# Shaping an antibody against a folate pathway enzyme

Our target is bacterial 2-amino-4-hydroxy-6-hydroxymethyldihydropteridine pyrophosphokinase, an enzyme of folate synthesis.

Target sequence: MKRQVIVAVVYLSIGSNMDDPEGSVAGAIGEILKDEGVELIGQGGYYETEPQGKLDQPWFVNTAVALKVDFSAGAALDKIKEIENKMGRKRSVKWGPRKIDIDIIFYDDLIVDTADLKIPHPLAAERRFVLRPLKDIDPDLTHPQLGKTVSELLNEIPEGRQRMRKIEAP

The binder is an antibody Fv with a heavy chain (HC) and a light chain (LC).

Starting design: VH: EVQLEQSGAELMKPGASVKISCKATGYAVTDFQMEWIKQRPGHSLEWIGEIDPEEGETYYNEKVKGKVTFTADASSNTAYMQLSSLTSEDSAVYYCARIDQLSAYWGQGTTLTVSS VL: DIELTQSPATLSVTPGDSVSLSCRASQSVVNQFHWYQQKSHESPRLLIKYASRLDSGIPSRFSGSGSGTDFTLSINSVETEDFGVYFCQQLRSSPTTFGGGTKLDIK

Backbone model:
Amino acid sequence: MKRQVIVAVVYLSIGSNMDDPEGSVAGAIGEILKDEGVELIGQGGYYETEPQGKLDQPWFVNTAVALKVDFSAGAALDKIKEIENKMGRKRSVKWGPRKIDIDIIFYDDLIVDTADLKIPHPLAAERRFVLRPLKDIDPDLTHPQLGKTVSELLNEIPEGRQRMRKIEAP
Amino acid sequence: EVQLEQSGAELMKPGASVKISCKATGYAVTDFQMEWIKQRPGHSLEWIGEIDPEEGETYYNEKVKGKVTFTADASSNTAYMQLSSLTSEDSAVYYCARIDQLSAYWGQGTTLTVSS
Amino acid sequence: DIELTQSPATLSVTPGDSVSLSCRASQSVVNQFHWYQQKSHESPRLLIKYASRLDSGIPSRFSGSGSGTDFTLSINSVETEDFGVYFCQQLRSSPTTFGGGTKLDIK
């Protein structure tokens, strides 16, 4: 019997700006870790972060995790979508349910560009709220397309842009 | 438990300099930003600025430009605020604080009196 | 700078009364907003975070409401230990700013 043995490292960015955002982010990590095919191998600090684009929404809480997984990148996306649905994605700011955003940033050094899945995440290199928690995990983590480390990419974001502040882990 | 313990009251003459310390317990002082806040009698609380643990960056209220310097020392787990060229306008209680959207930890305050 | 205007400046009450304190911001701070209690010769004590979330260890007679520019701190059945000064703070913009305070006095 031939079995494929998948061992990959996945980096996720996790964020929320609803009600109890730090609790929602921690809860999402808890849901992720219920999967027997997942091992937590690193976690970034928690950060309160300035919203991108729309100024009339609450600040986010963001973190990152590194996971050792035994499933494909496509399966990772499916599992993430299921968790986001379970935790109630928001569609309206007025009466919305809790909102959680989970993004795949890296899956090993894989490059995927399909309609449904883009790895590395296309905006990761420009987002302080993605890069800063990843730097906590591994400052030398290298973007497979750009050939730059997370540390180098973070330093390229202009000062005074995308404000953020470290907070206590919940 | 997170605690911020400040140095004792200071009585200073105009033109002098003073350094106020803020010792952290329960966390490493370099892991989180530290705020400094002034409260004069009969006035509101006034933000002086902050020191950010990322590369030791400092941000000052424009109103105190050139008067204040923030530092932090990892080995003693202590943050410092130095005030220079003291005047009677500097007489106040000064607080160090660690404040974000989820928490606020305040030092006990340091009373500074500047009197000729 | 975002200005915070607190009213009233002083409120005199008898223990057991219920009260509401107001804070108005000069521009929206959404919910990035704290309430503090400060007793004589003490540092501020965090009561309410995120405009409406009670901090750990704060009695349930305290509550906060509002978002955007208009915020309210309510104390249901004031107790003798509640007398002091109450401050609001916005954390939306640097510099962070504070209201002028409301003094809660015994009648």

The site includes the target's acidic D20, E22 and E48, a loop from L55 to W59, and a stretch from R163 to E168. Binder residues are marked HC or LC, unmarked residues belong to the target, and numbering is sequential along each chain. Every structure and effect on binding here comes from computation rather than experiment. Each variant is compared with the parent sequence, the best design so far.

## 1. LC position 53

Q: Does R to D at LC position 53 make this binder stickier?

A: No, it is predicted to be far less sticky. LC R53 forms salt bridges with D20 and E22, whereas the variant cannot be placed reliably on the target. Aspartate probably turns attraction into repulsion.

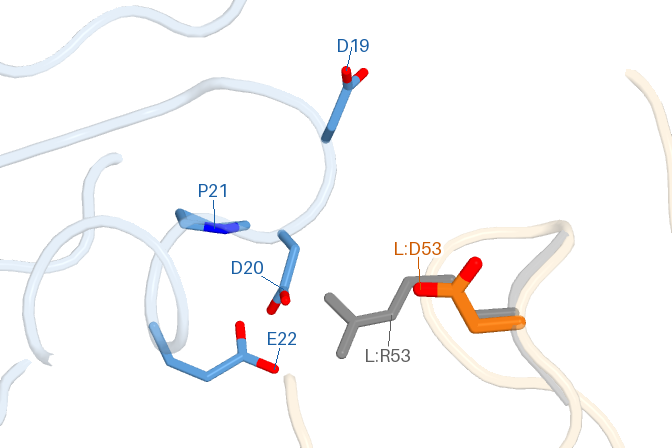
R to D at LC position 53, overlaid on the parent pose, with the old side chain gray, the new one orange and target D19 to E22 blue. Throughout, dashed lines are the polar contacts of just the one model drawn; a bond that most other predictions lack is treated as absent in the text.

## 2. HC position 102

Q: Is the variant with L to V at HC position 102 a stronger binder than the parent sequence?

A: No, it is modelled as weaker. Both side chains rest against E22 and I167, though the shorter valine may fill the space less well.

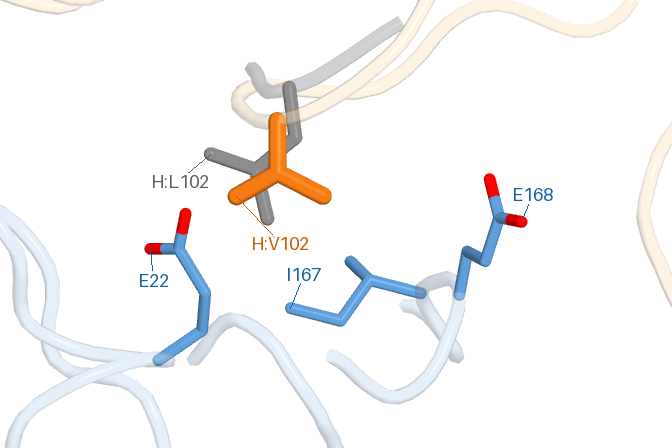
L to V at HC position 102, beside target E22 and I167.

## 3. LC position 92

Q: Where does R to Y at LC position 92 stand relative to the parent sequence?

A: About level in predicted binding. Arginine's hydrogen bonds with L55, Q57 and R163 give way to packing and a backbone hydrogen bond with W59. Elsewhere, LC V30 gains contact with Q57, while HC I99 and LC Q32 lose hydrogen bonds. The trade appears even.

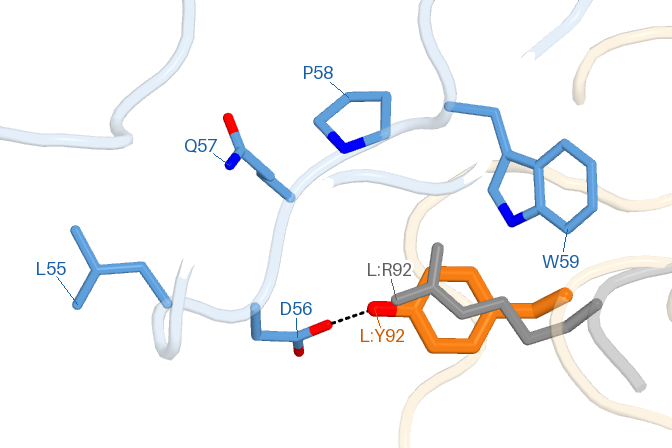
R to Y at LC position 92, along target L55 to W59.

## 4. HC position 100

Q: Does D to F at HC position 100 weaken the interaction?

A: Yes, the predicted interaction weakens greatly. HC D100 touches I167 and sits near the similarly charged E48. Phenylalanine removes that charge, yet no dependable binding arrangement emerges. The ring may be too bulky.

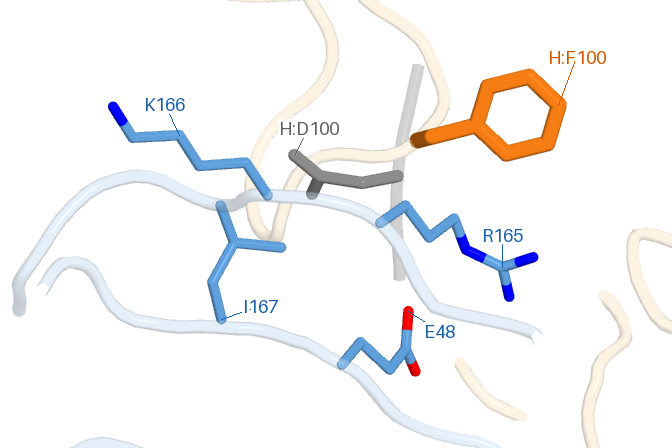
D to F at HC position 100, near target E48 and I167.

## 5. HC position 31

Q: Before we order D to E at HC position 31, does it hurt binding?

A: No, it is predicted to help, and it joins the parent sequence. Either acid only grazes K166, so the contacts do not explain the gain.

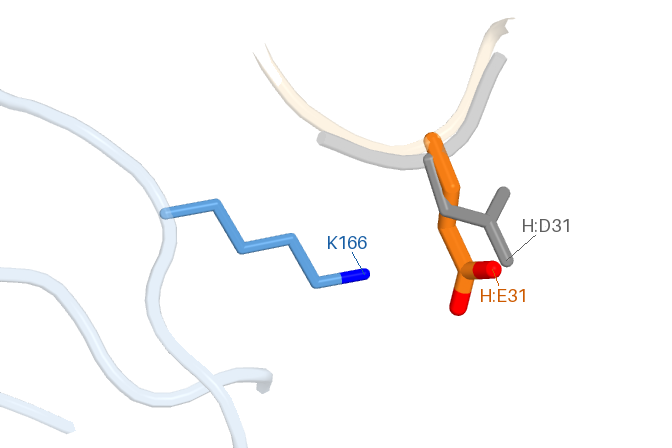
D to E at HC position 31, beside target K166.

## 6. HC position 101

Q: Does Q to R at HC position 101 make the binder stickier?

A: No, less sticky by prediction. Arginine adds salt bridges with E22 and E48 and reaches P21, V61 and I167. However, glutamine's backbone hydrogen bond to E48 disappears, and HC R98 and HC Y105 lose packing against E168. Accommodating arginine may disturb the loop.

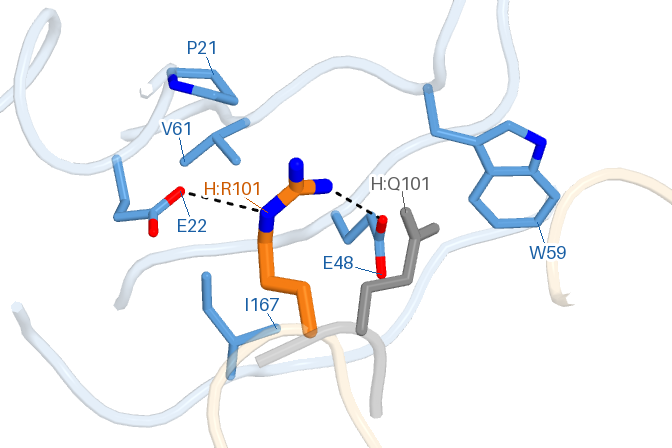
Q to R at HC position 101, among target P21, E22, E48, V61 and I167.

## 7. LC position 94

Q: Does S to I at LC position 94 give a stronger binder than the parent sequence?

A: Yes, it is computed to be stronger, and we carry it forward. Both residues merely brush R163, while HC Q33 loses a hydrogen bond to R165 and HC L102 loses contact with I167. These contacts leave the improvement unexplained.

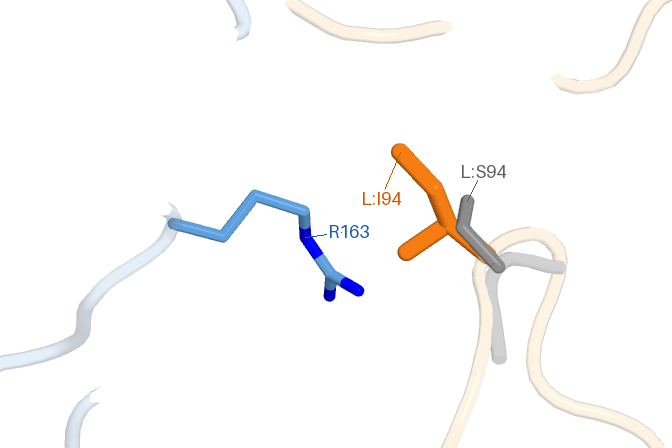
S to I at LC position 94, beside target R163.

## 8. HC position 101

Q: Where does Q to R at HC position 101 stand against the updated parent sequence?

A: Behind it in predicted binding. Salt bridges with E22 and E48 again replace the backbone hydrogen bond to E48. Even a new bond from LC Y50 to E48 does not compensate, suggesting that loop geometry outweighs added charge here.

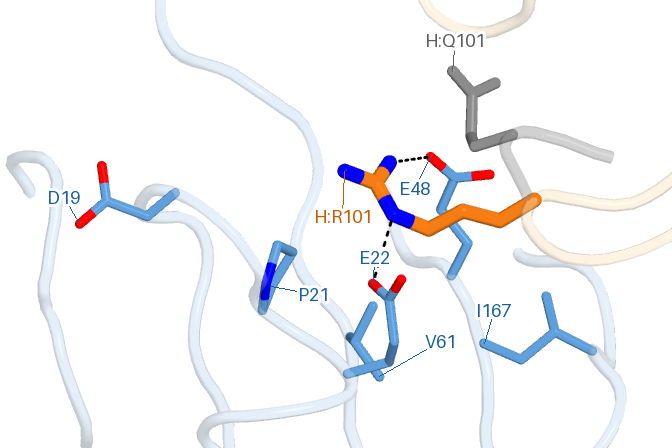
Q to R at HC position 101, facing target P21, E22, E48 and I167.

## 9. LC position 30

Q: Does V to Y at LC position 30 weaken the interaction?

A: Yes, the modelled interaction weakens. Tyrosine keeps valine's contacts with Q57 and P58 and adds hydrogen bonds to D56 and the Q57 backbone. The cost may lie elsewhere, as LC R92 loses its bond to R163 and HC R98 its packing against E168, but the contacts give no clear cause.

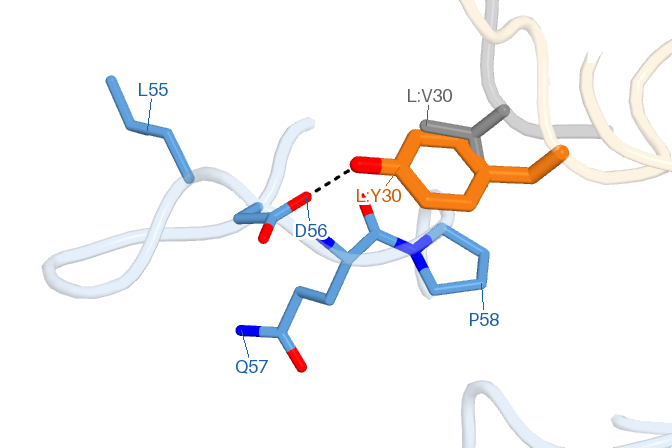
V to Y at LC position 30, along target L55 to P58.

## 10. HC position 54

Q: If we order E to A at HC position 54, should we expect binding to suffer?

A: No, the prediction is essentially neutral. The salt bridge with R132 goes, and alanine scarcely reaches that residue. The bridge may be worth little, or a regained hydrogen bond from HC Q33 to R165 may offset it.

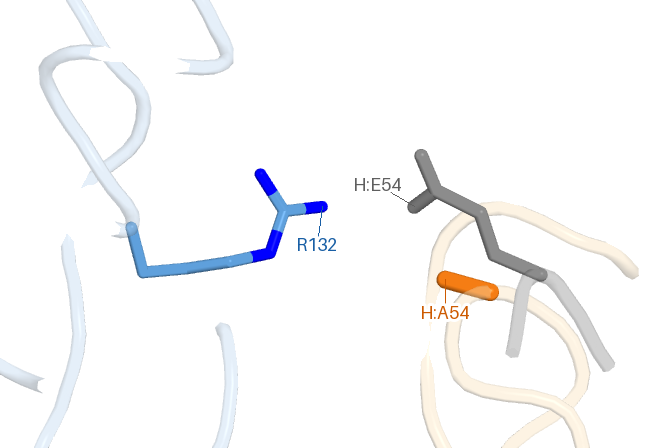
E to A at HC position 54, beside target R132.

## 11. LC position 30

Q: Does V to I at LC position 30 make the binder stickier?

A: No, about equally sticky in the model. Isoleucine extends valine's packing from Q57 and P58 to D56, while LC Q32 and LC R92 lose hydrogen bonds to W59 and R163, respectively.

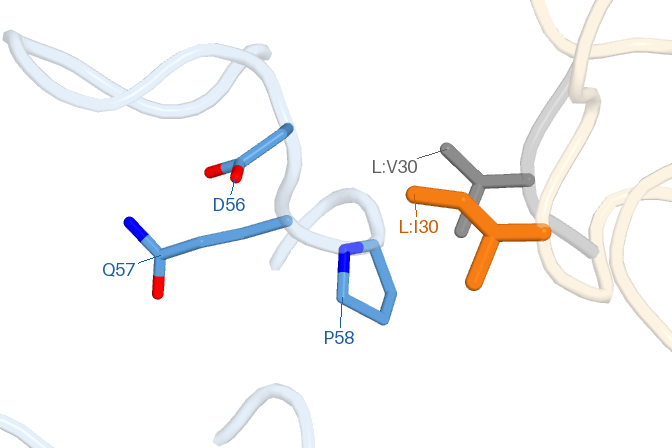
V to I at LC position 30, against target D56, Q57 and P58.

## 12. HC position 100

Q: Is the variant with D to N at HC position 100 a stronger binder?

A: Yes, it is predicted to be stronger and becomes the parent sequence. Asparagine keeps the I167 contact, removes the negative charge near E48, and hydrogen bonds to E168 and the K166 backbone. HC Y59 and HC S103 also gain hydrogen bonds, although HC E35 and HC E50 lose salt bridges with R165. Set beside phenylalanine, this suggests that removing the charge pays when the side chain stays small and polar.

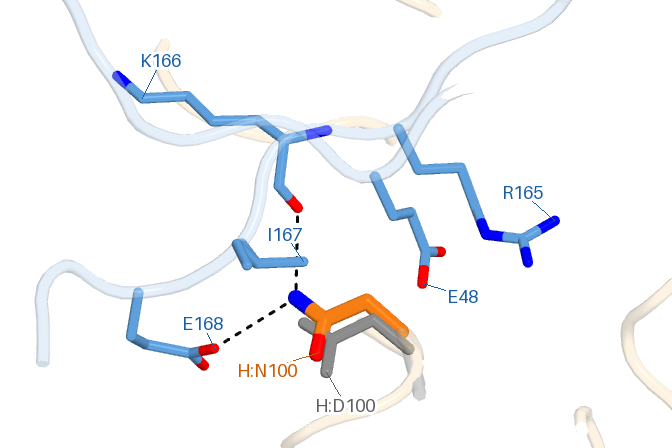
D to N at HC position 100, near target E48 and R165 to E168.

## 13. LC position 92

Q: Where does R to Y at LC position 92 stand against this new parent sequence?

A: Roughly level in computed binding. Tyrosine keeps a hydrogen bond to the Q57 backbone and exchanges the one to L55 for bonding and packing with W59. The target loop seems to accept either arrangement.

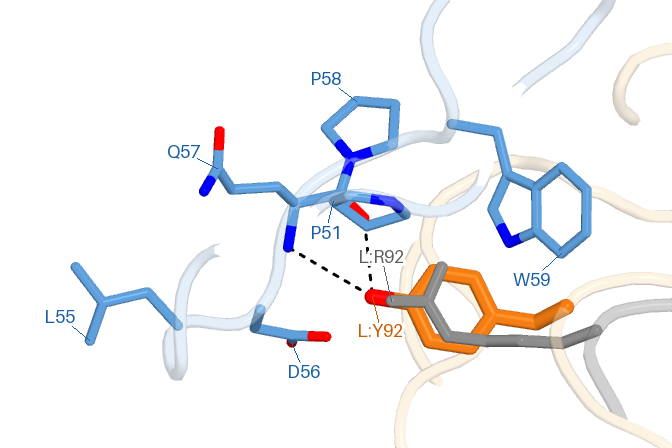
R to Y at LC position 92, facing target L55, Q57 and W59.

## 14. HC position 57

Q: Does E to I at HC position 57 weaken the interaction?

A: No, the predicted interaction is essentially unaffected. Isoleucine still lies against E159 and removes a pairing of like charges, so that repulsion probably costs little.

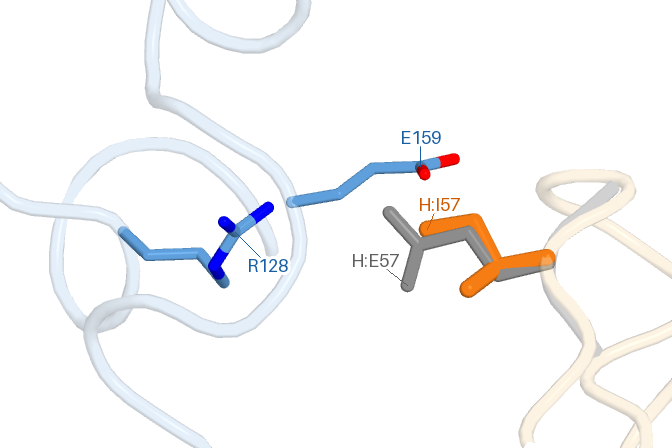
E to I at HC position 57, near target R128 and E159.

## 15. LC position 30

Q: Before V to F at LC position 30 goes on the order sheet, does it hurt binding?

A: No, it is expected to be about neutral. Both residues lean on D56, Q57 and P58, and LC R92 gains contact with W59. A ring evidently fits, so tyrosine's setback may involve its hydroxyl, though the parent sequence differs.

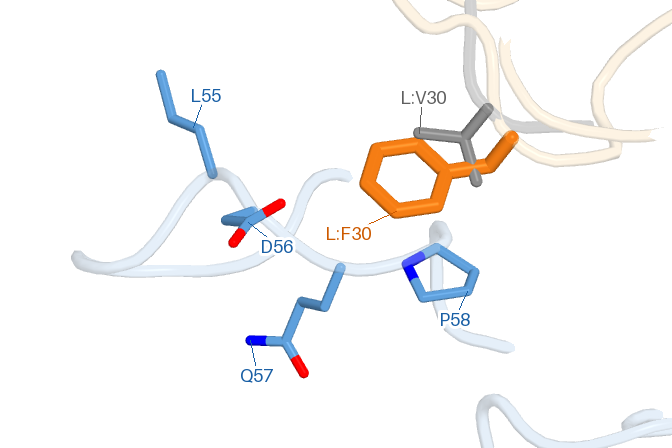
V to F at LC position 30, along target L55 to P58.

## 16. HC position 32

Q: Does F to I at HC position 32 make the binder stickier?

A: No, it is predicted to be much less sticky. Phenylalanine spans K166, I167 and E168, whereas isoleucine covers only K166. Hydrogen bonds from HC N100 to E168 and from LC L91 to R165 also vanish. The broad ring probably helps seat this whole stretch.

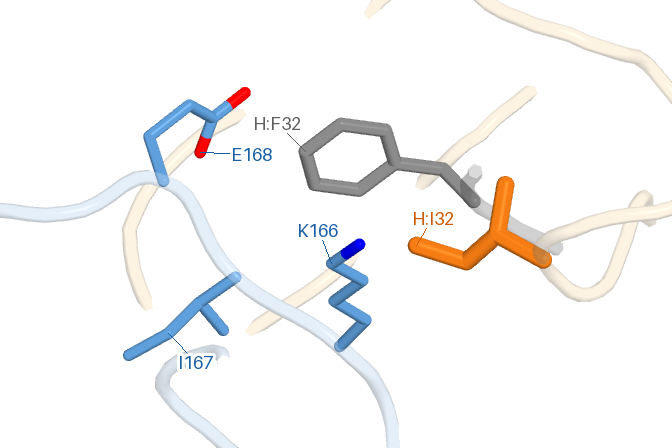
F to I at HC position 32, beside target K166, I167 and E168.

## 17. HC position 105

Q: Does Y to H at HC position 105 give a stronger binder?

A: No, the two are modelled as roughly equivalent. Each makes only glancing contact with E168, so little seems to be at stake.

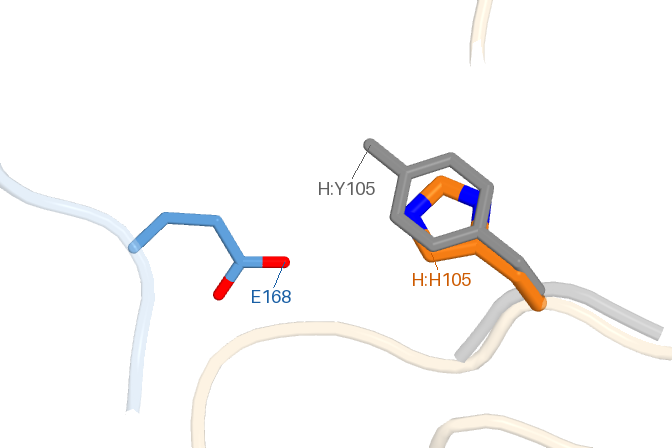
Y to H at HC position 105, beside target E168.

## What this target wants

The best design carries D to E at HC position 31, D to N at HC position 100 and S to I at LC position 94. Its predicted binding is far better than that of the starting design, and its interface is modelled with confidence.

Final design: VH: EVQLEQSGAELMKPGASVKISCKATGYAVTEFQMEWIKQRPGHSLEWIGEIDPEEGETYYNEKVKGKVTFTADASSNTAYMQLSSLTSEDSAVYYCARINQLSAYWGQGTTLTVSS VL: DIELTQSPATLSVTPGDSVSLSCRASQSVVNQFHWYQQKSHESPRLLIKYASRLDSGIPSRFSGSGSGTDFTLSINSVETEDFGVYFCQQLRSIPTTFGGGTKLDIK

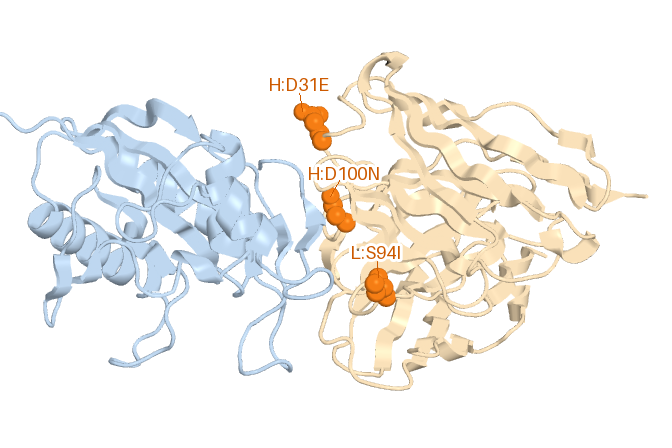
The final complex, with the target pale blue, the binder pale orange and the substituted side chains as orange spheres.

The predictions favor an aromatic ring at HC 32 across K166 to E168, a small neutral amide at HC 100, and a positive charge at LC 53 facing D20 and E22. They prefer glutamine at HC 101 against E48 and leucine at HC 102 against E22 and I167. They also favor HC E31 and LC I94, for less clear reasons.

There is more latitude along the target's L55 to W59 loop, where LC 30 accepts valine, isoleucine or phenylalanine, and LC 92 accepts arginine or tyrosine. The substitutions tried at HC 54, HC 57 and HC 105 matter little.

The predictions argue most strongly against aspartate at LC 53, phenylalanine at HC 100 and isoleucine at HC 32. They also disfavor valine at HC 102, arginine at HC 101 and tyrosine at LC 30. Those last two show that a side chain can gain contacts while the design loses predicted affinity.